The target is a carrier domain-containing protein from Pseudomonadota, and the sequence here may be a single domain of it. Its binding site is mostly helical, with a hydrophobic patch of methionine, isoleucine and leucine bordered by acidic side chains.

Target sequence: MQEFYEGLAEILEVAPETIKPELTLEEEQWDSMAIISCVALIDEVYGQLISGSSLTGCKTVADIQNLISKSM

The starting binder is a nanobody of 119 residues: EVQLVESGGGLVQPGGSLTLSCAASGFTFSSSVMAWYRQAPGKKRELVAGIDSRGLTTYMDSVKGRFTISRDNAKNSVYLQMNSLRAEDTAVYYCATFNLLGGRWRKVWGQGTLVTVSS

The predicted pose of the binder on its target:
Amino acid sequence: MQEFYEGLAEILEVAPETIKPELTLEEEQWDSMAIISCVALIDEVYGQLISGSSLTGCKTVADIQNLISKSM
Amino acid sequence: EVQLVESGGGLVQPGGSLTLSCAASGFTFSSSVMAWYRQAPGKKRELVAGIDSRGLTTYMDSVKGRFTISRDNAKNSVYLQMNSLRAEDTAVYYCATFNLLGGRWRKVWGQGTLVTVSS
Repeated sequence: MQEFYEGLAEILEVAPETIKPELTLEEEQWDSMAIISCVALIDEVYGQLISGSSLTGCKTVADIQNLISKSM
Repeated sequence: EVQLVESGGGLVQPGGSLTLSCAASGFTFSSSVMAWYRQAPGKKRELVAGIDSRGLTTYMDSVKGRFTISRDNAKNSVYLQMNSLRAEDTAVYYCATFNLLGGRWRKVWGQGTLVTVSS
């Protein structure tokens, strides 16, 4: 959980403490580079391969966490 | 020590072509996410193109069909082929990686190479 939050904060260029389930993924931050970076992060942290197209549809951090939970 | 060294920038006329190169060292390149960003004077840095470890590519809309990102894992290098260049493409171009470095996920940036498109 914490490693995922720290990696996501790096992707979004925000402080790690701002990463909360309700945080919205702004279109300027959640670009295609952020998405491929997030695929790599999830694979390393959770051993799960989530499609980039699934991540494109996420609106909040909770949406990402739900995708990870479903792939387990 | 992580290093990204860009080269290939220069002055070119509209409609011309350039190839940018980025030589990487100090990390496992074959598993990396690599990207080219650019920053024009007075503008925010923007993603131009990205490529993941599997070779999946992404491009900003304004460069699709004109620019091609590629990687050569044997040479630890990423390239940006820029064709049909326009004045709006004038910027400093940065190579970047997102990777697990020293136990933490980090973005690392090169120093940049200037591309000027002017008649």

Residues are numbered sequentially along each chain, rather than by an antibody scheme. Every structure and binding outcome here comes from computation, not measurement. Each variant is made from the incumbent, the best design so far.

Is the V33Q, D52N variant predicted to be a stronger or weaker binder than the starting design?

Weaker. The binder's V33, in CDR1, originally rests against target M33 and I36, while its D52, in CDR2, only grazes I36. The variant puts a longer, polar side chain at the first position and removes a charge at the second. It cannot be placed reliably on the target, so contacts do not explain the loss, and neither substitution is kept.

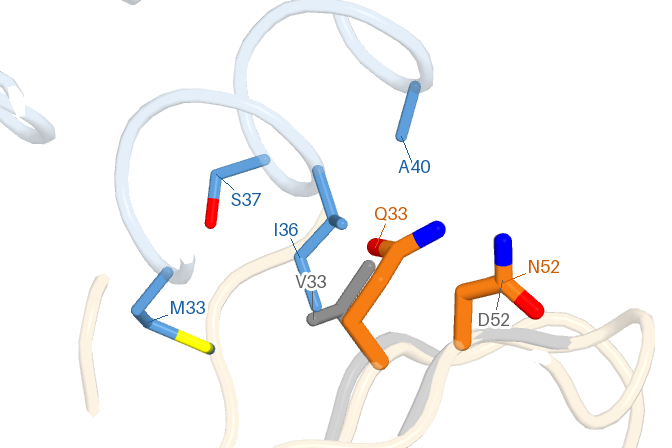
V33Q and D52N laid onto the earlier pose near target M33, I36, S37 and A40, with old side chains gray, new ones orange and target residues blue. Only one of the repeated predictions is pictured each time, with dashes for its possible hydrogen bonds; the text counts only contacts that most of the models share.

How is the G102S, R106K variant expected to fare against the target compared with the incumbent?

About equally, so the incumbent stays. Binder position 102, in CDR3, makes no lasting contact as glycine or serine. At 106, arginine and lysine both just brush target E10, so one positive side chain replaces another at the edge of the interface.

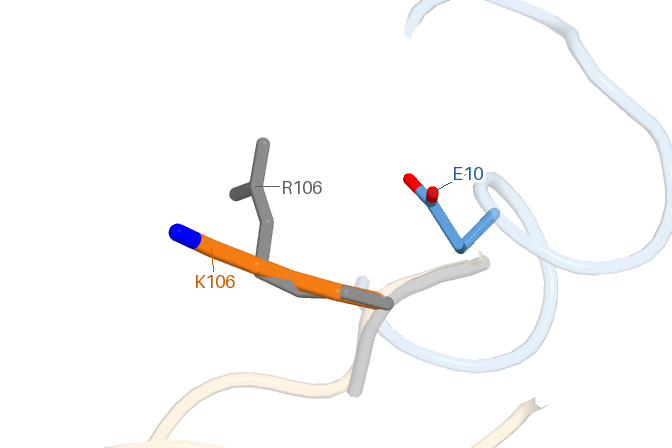
R106K beside target E10.

Is it true that T58L, F98N and R106H together would leave predicted binding unaffected?

No, it drops. In the incumbent, T58 of CDR2 hydrogen bonds to target S32, F98 of CDR3 lies against target E10, I11 and S37, and R106 skims target E10. Leucine has no hydroxyl, and asparagine offers far less nonpolar surface than phenylalanine. Losing the ring is a plausible cause, but the discarded variant has no dependable pose to confirm it.

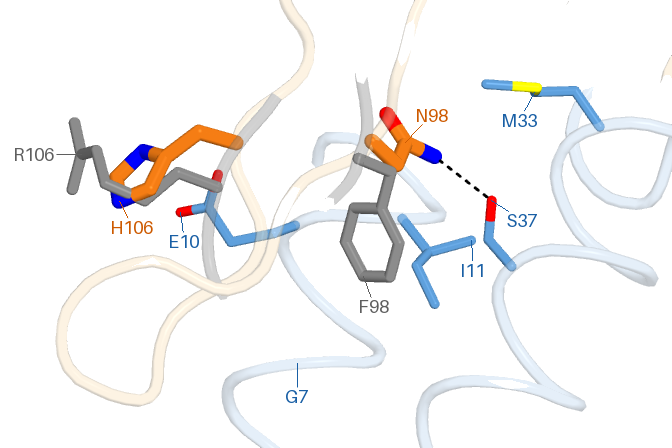
F98N and R106H with target G7, E10, I11, M33 and S37.

My colleague and I disagree over how the T58Y, F98K variant compares with the incumbent. What is your opinion?

It is predicted to bind far more poorly, and it is dropped. A bulky ring replaces the small threonine next to target S32, and a charged lysine replaces the ring against target I11. Although target E10 is nearby, this spot may need hydrophobic packing more than an opposite charge. That remains an inference, since two positions change and the binding geometry is uncertain.

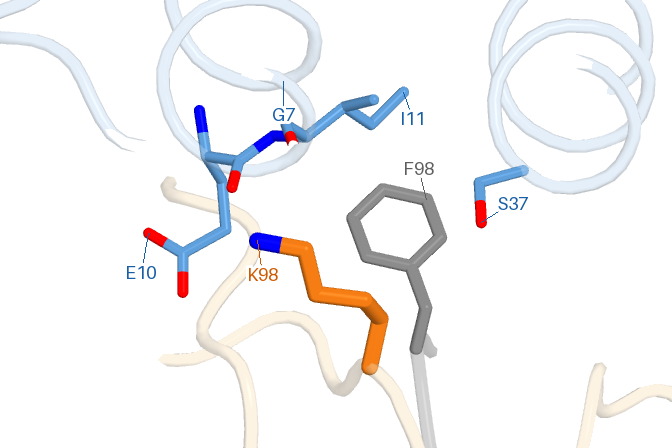
F98K laid onto the earlier pose, with target G7, E10, I11 and S37.

What is your verdict on V33Q alone: a help, a hindrance, or neither for predicted binding?

Neither, really, and valine stays. Glutamine meets target M33 and I36 just as valine does, probably using the nonpolar stem of its side chain. The earlier loss with V33Q and D52N therefore points to D52N, or to the combination.

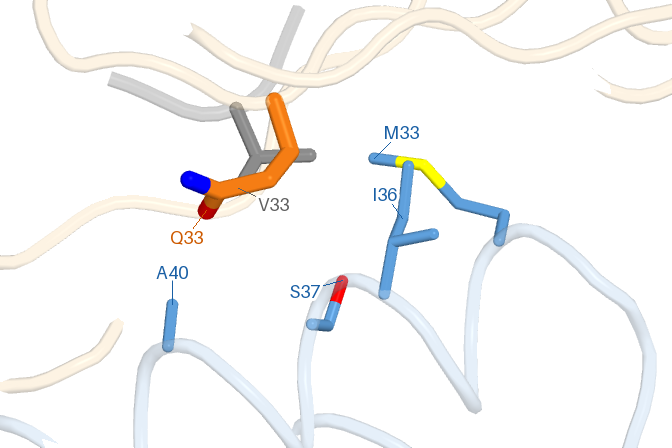
V33Q with target M33, I36, S37 and A40.

Is the A35G, L56Y variant modelled as a stronger or weaker binder than the incumbent?

Stronger, and both substitutions are carried forward. In CDR2, L56 has no consistent contact, whereas tyrosine reaches target I36. In CDR1, removing the methyl group of A35 reduces its contact with target M33 to a graze. A broad aromatic ring covering an isoleucine is an appealing explanation, but extra room for the methionine could also matter, and neither change is tested alone.

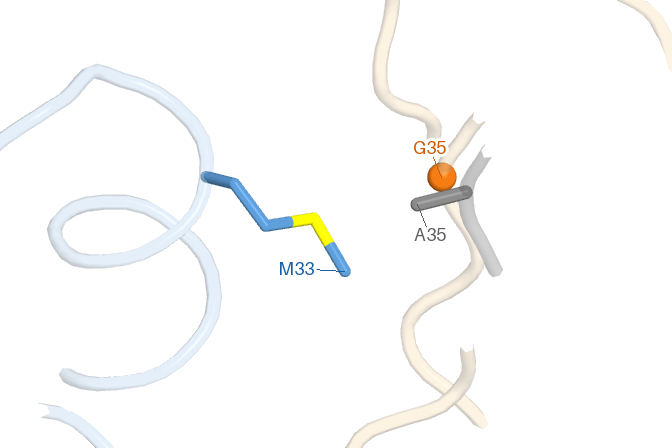
A35G beside target M33.

How does V33Q fare when made in this new incumbent?

About equally in predicted binding, so it is not adopted here. The binder's valine touches target M33, I36 and S37, while glutamine touches I36 and A40. The longer side chain seems to trade one stretch of the helix for another with no net gain.

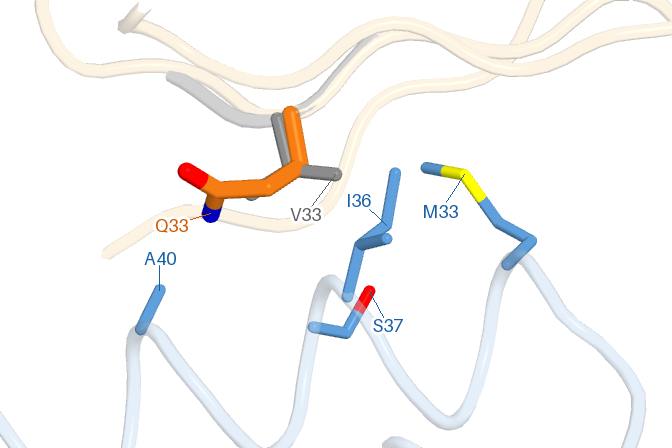
V33Q in the design carrying A35G and L56Y, with target M33, I36, S37 and A40.

Would V33M, W105H and K107L together leave computed binding unaffected?

No, it falls, and the incumbent stands. The nanobody adopts a different pose, with its residue 33 moving from target M33, I36 and S37 to V39 and A40. Histidine at 105 retains tryptophan's contacts with target L41 and E44, loses G7, and hydrogen bonds to E44 and, through its backbone, to E10. Leucine at 107 sits against target M33, giving up lysine's salt bridge to E13 and hydrogen bonds to E10 and I11. The new contacts apparently fail to make up for the old arrangement.

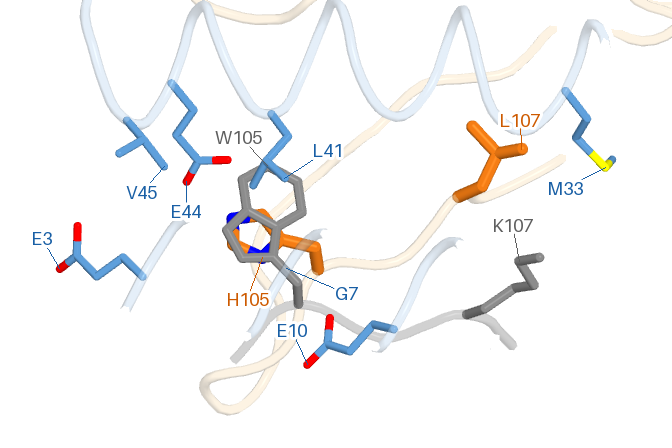
W105H and K107L with target residues including G7, E10, M33, L41 and E44.

A colleague asks whether the F98Y, W105H variant should bind more strongly or more poorly than the incumbent. What would you say?

Far more poorly, according to the prediction, so it is set aside. Tyrosine adds a hydroxyl to the ring lying against target E10, I11 and S37. Histidine shrinks the ring spanning target G7, L41 and E44. Making both CDR3 aromatics more polar may spoil their fit to this surface, though no trustworthy pose emerges to show how.

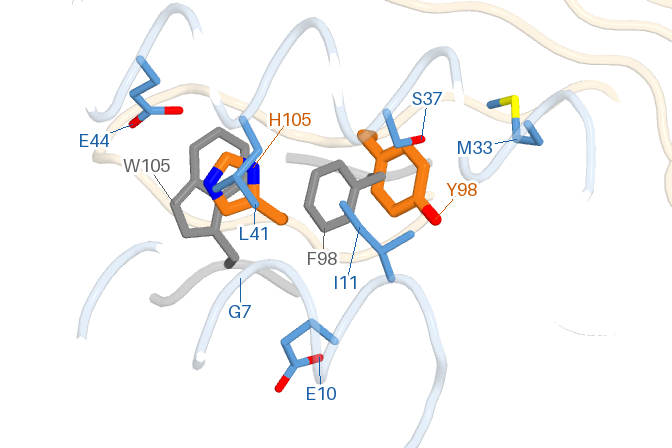
F98Y and W105H with target residues including G7, I11, S37, L41 and E44.

Is L100K a help, a hindrance, or neither for binding the target?

A predicted help, and it joins the incumbent. Leucine at this CDR3 position leans on target E44, a poor chemical match for a hydrocarbon. Lysine instead forms a salt bridge with target E3, and the binder's W105 gains a hydrogen bond and packing with E3 too. This single substitution earns the credit, probably because its positive charge suits the acidic rim.

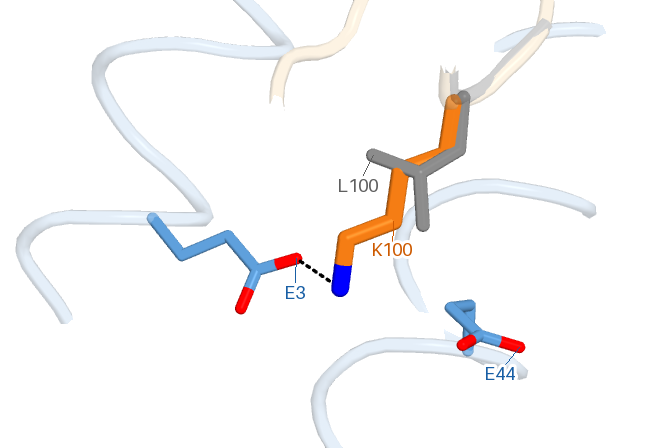
L100K with target E3 and E44.

Is the M34V, G35N variant expected to be a stronger or weaker binder than the incumbent?

Much weaker, and it is not kept. Binder residue 34 loses its faint contact with target M33, while asparagine at 35 presses against that methionine. The binder's V33 loses target M33, and its T58 leaves target S32 for I36. A polar amide may crowd a place where alanine and glycine fit, although the valine could also disturb CDR1.

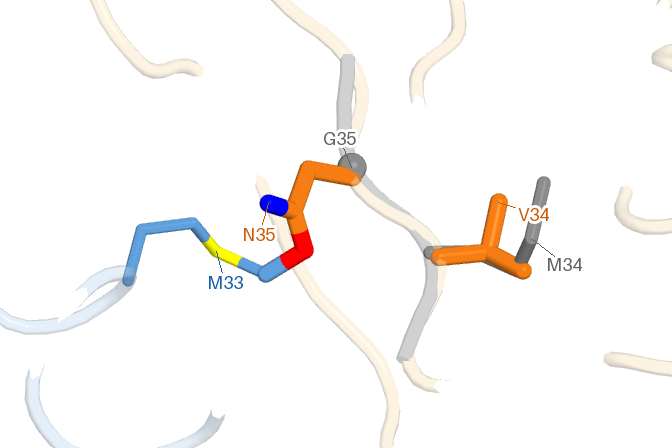
M34V and G35N beside target M33.

Could you describe briefly how the V33F variant fares compared with the incumbent?

It fares far worse in predicted binding, so valine remains. Valine fits against target M33, I36 and S37, whereas the phenylalanine variant finds no convincing placement. Since flexible glutamine is tolerated here, the likely problem is the width and rigidity of the ring, despite its hydrophobic character.

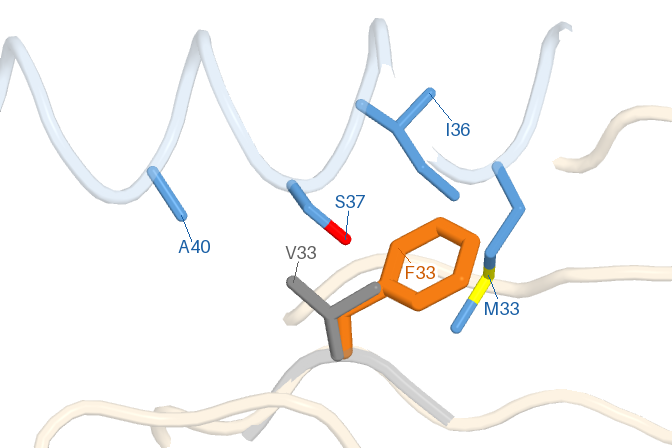
V33F laid onto the earlier pose, with target M33, I36, S37 and A40.

Is it true that G102S alone would leave modelled binding unaffected?

Yes, essentially, and the incumbent keeps its glycine. Neither residue holds a contact with the target, so the added hydroxyl has no steady partner there. This agrees with the earlier pairing of G102S and R106K.

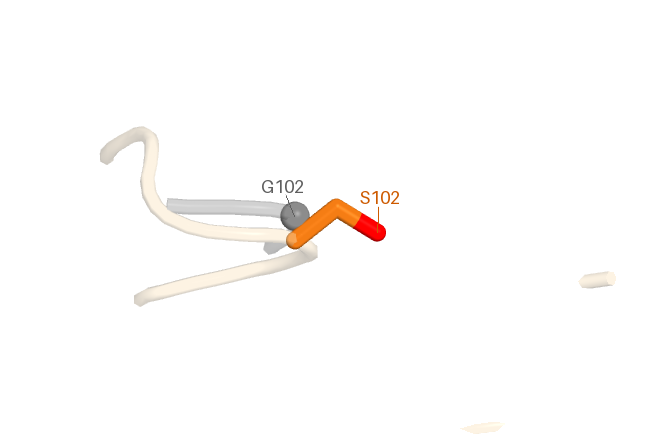
G102S, with no target residue close enough to be drawn.

My colleague would value a second opinion on the G50F, K107N variant. How should its binding compare with the incumbent's?

It is predicted to be far poorer, and the variant is dropped. Glycine at 50, in CDR2, lightly touches target M33 and I36, while phenylalanine lies against I36 in a shifted pose. The binder's V33 exchanges target M33 and I36 for A40, its L47 moves from M33 to I36, and its S53 gains a hydrogen bond to target D43. Asparagine at 107 merely grazes target S37, losing lysine's bonds to E10, I11 and E13. The ring may push the binder off the methionine, but the lost polar contacts could matter as much.

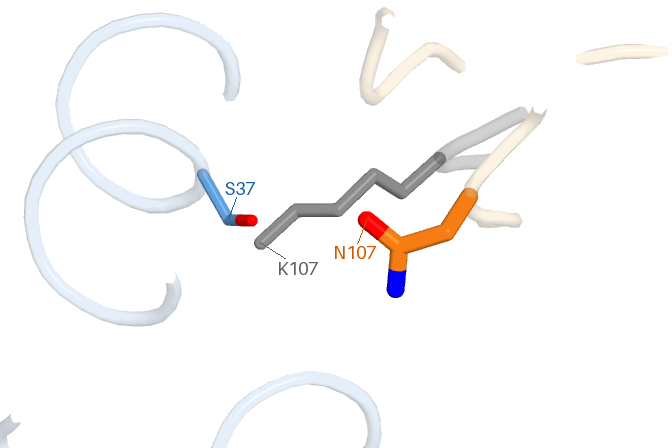
K107N near target S37, with the old binder laid onto the new pose.

Could you give me your verdict on V33Q, G50A and L101I together: a help, a hindrance, or neither?

A large help to predicted binding, and all three are carried forward. Glutamine at 33 keeps target M33 and I36 and exchanges S37 for A40. Alanine at 50 settles against target M33, which glycine only brushes, while residue 101 has no stable contact before or after.

Elsewhere, the binder's framework Y37 gains a hydrogen bond to target D31, its L47 meets D31, and its D52 meets target I36. Binder T58 loses its hydrogen bond to target S32, and F98 and K107 stop packing against target E10. Since V33Q alone is neutral in earlier designs, a methyl group filling a small gap at 50 is a reasonable explanation, but the gain belongs to the three together.

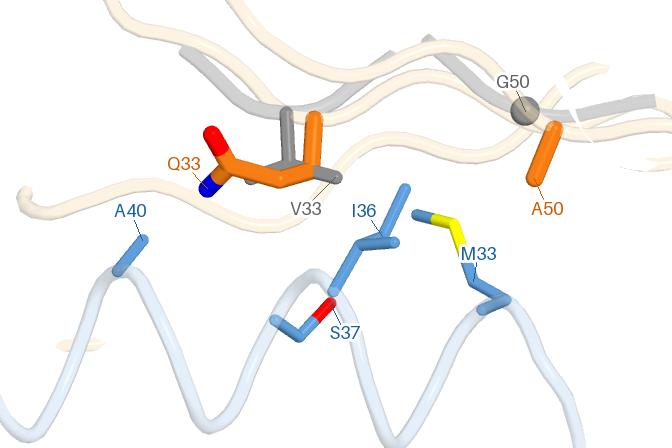
V33Q and G50A with target M33, I36, S37 and A40.

Is the F98M, K107R variant computed to be a stronger or weaker binder than the incumbent?

Much weaker, so neither substitution stays. Methionine keeps phenylalanine's contacts with target I11 and S37 and adds M33. Arginine forms a salt bridge with target D31, abandoning lysine's backbone hydrogen bond to E10 and its contact with E13. Binder Q33, K100 and R104 gain some packing, but the salt bridges from binder R45 to target E13 and from binder K100 to target E3 disappear, as does the contact of binder T58 with target S32. Even chemically conservative changes seem able to unsettle distant parts of the interface.

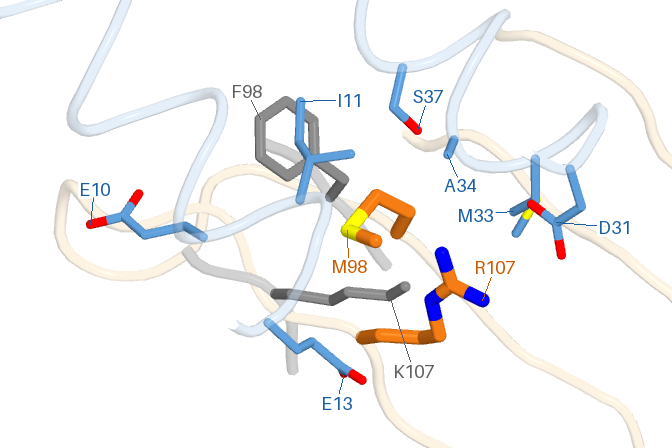
F98M and K107R with target residues including E10, I11, E13, D31, M33 and S37.

How is the T58D, K107L variant predicted to fare compared with the incumbent?

About equally, leaving the incumbent in place. Aspartate at 58 stays against target S32 and adds a hydrogen bond to it. Leucine at 107 preserves the backbone hydrogen bond to target E10 and the contact with E13, and also lies against E10. The backbone's position may thus matter more here than the charge, although the two substitutions could be offsetting each other.

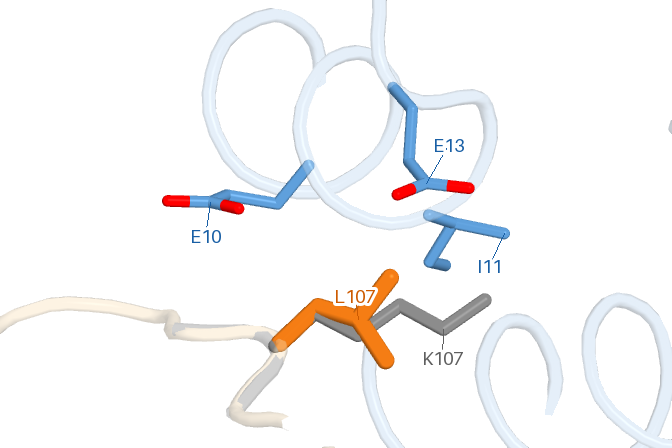
K107L with target E10, I11 and E13.

The best design overall carries V33Q, A35G, G50A, L56Y, L100K and L101I. It is predicted to bind far better than the start, with a confidently modelled interface.

Final sequence: EVQLVESGGGLVQPGGSLTLSCAASGFTFSSSQMGWYRQAPGKKRELVAAIDSRGYTTYMDSVKGRFTISRDNAKNSVYLQMNSLRAEDTAVYYCATFNKIGGRWRKVWGQGTLVTVSS

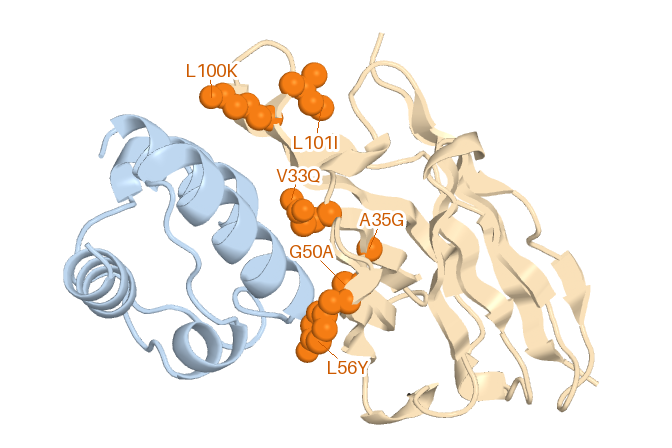
The whole final complex, with the target pale blue, the binder pale orange and side chains that differ from the start as orange spheres.

The predictions favor a binder that fits closely around target M33 and I36, using its Q33, Y37, L47, A50, D52 and Y56. Small residues suit binder positions 35 and 50, valine or glutamine suits 33, and tyrosine at 56 reaches the patch. In CDR3, they favor keeping F98 against target I11 and S37, and W105 across target G7, L41 and E44. Every variant replacing either aromatic does worse, though always with other substitutions present.

Around this core, the predictions favor positive charges and hydrogen bond donors facing the acidic rim. Binder K100 pairs with target E3 and E44, while framework K44 and R45 pair with target E28 and E13 respectively. Binder Y37 hydrogen bonds to target D31, and binder W109 to target E13. Binder position 107 appears to need its backbone bond to target E10, which lysine or leucine can supply.

The clearest thing to avoid is a bulky ring at binder position 33. Combined substitutions also argue against phenylalanine at 50, asparagine at 35 or 52, and smaller or more polar residues at 98 and 105.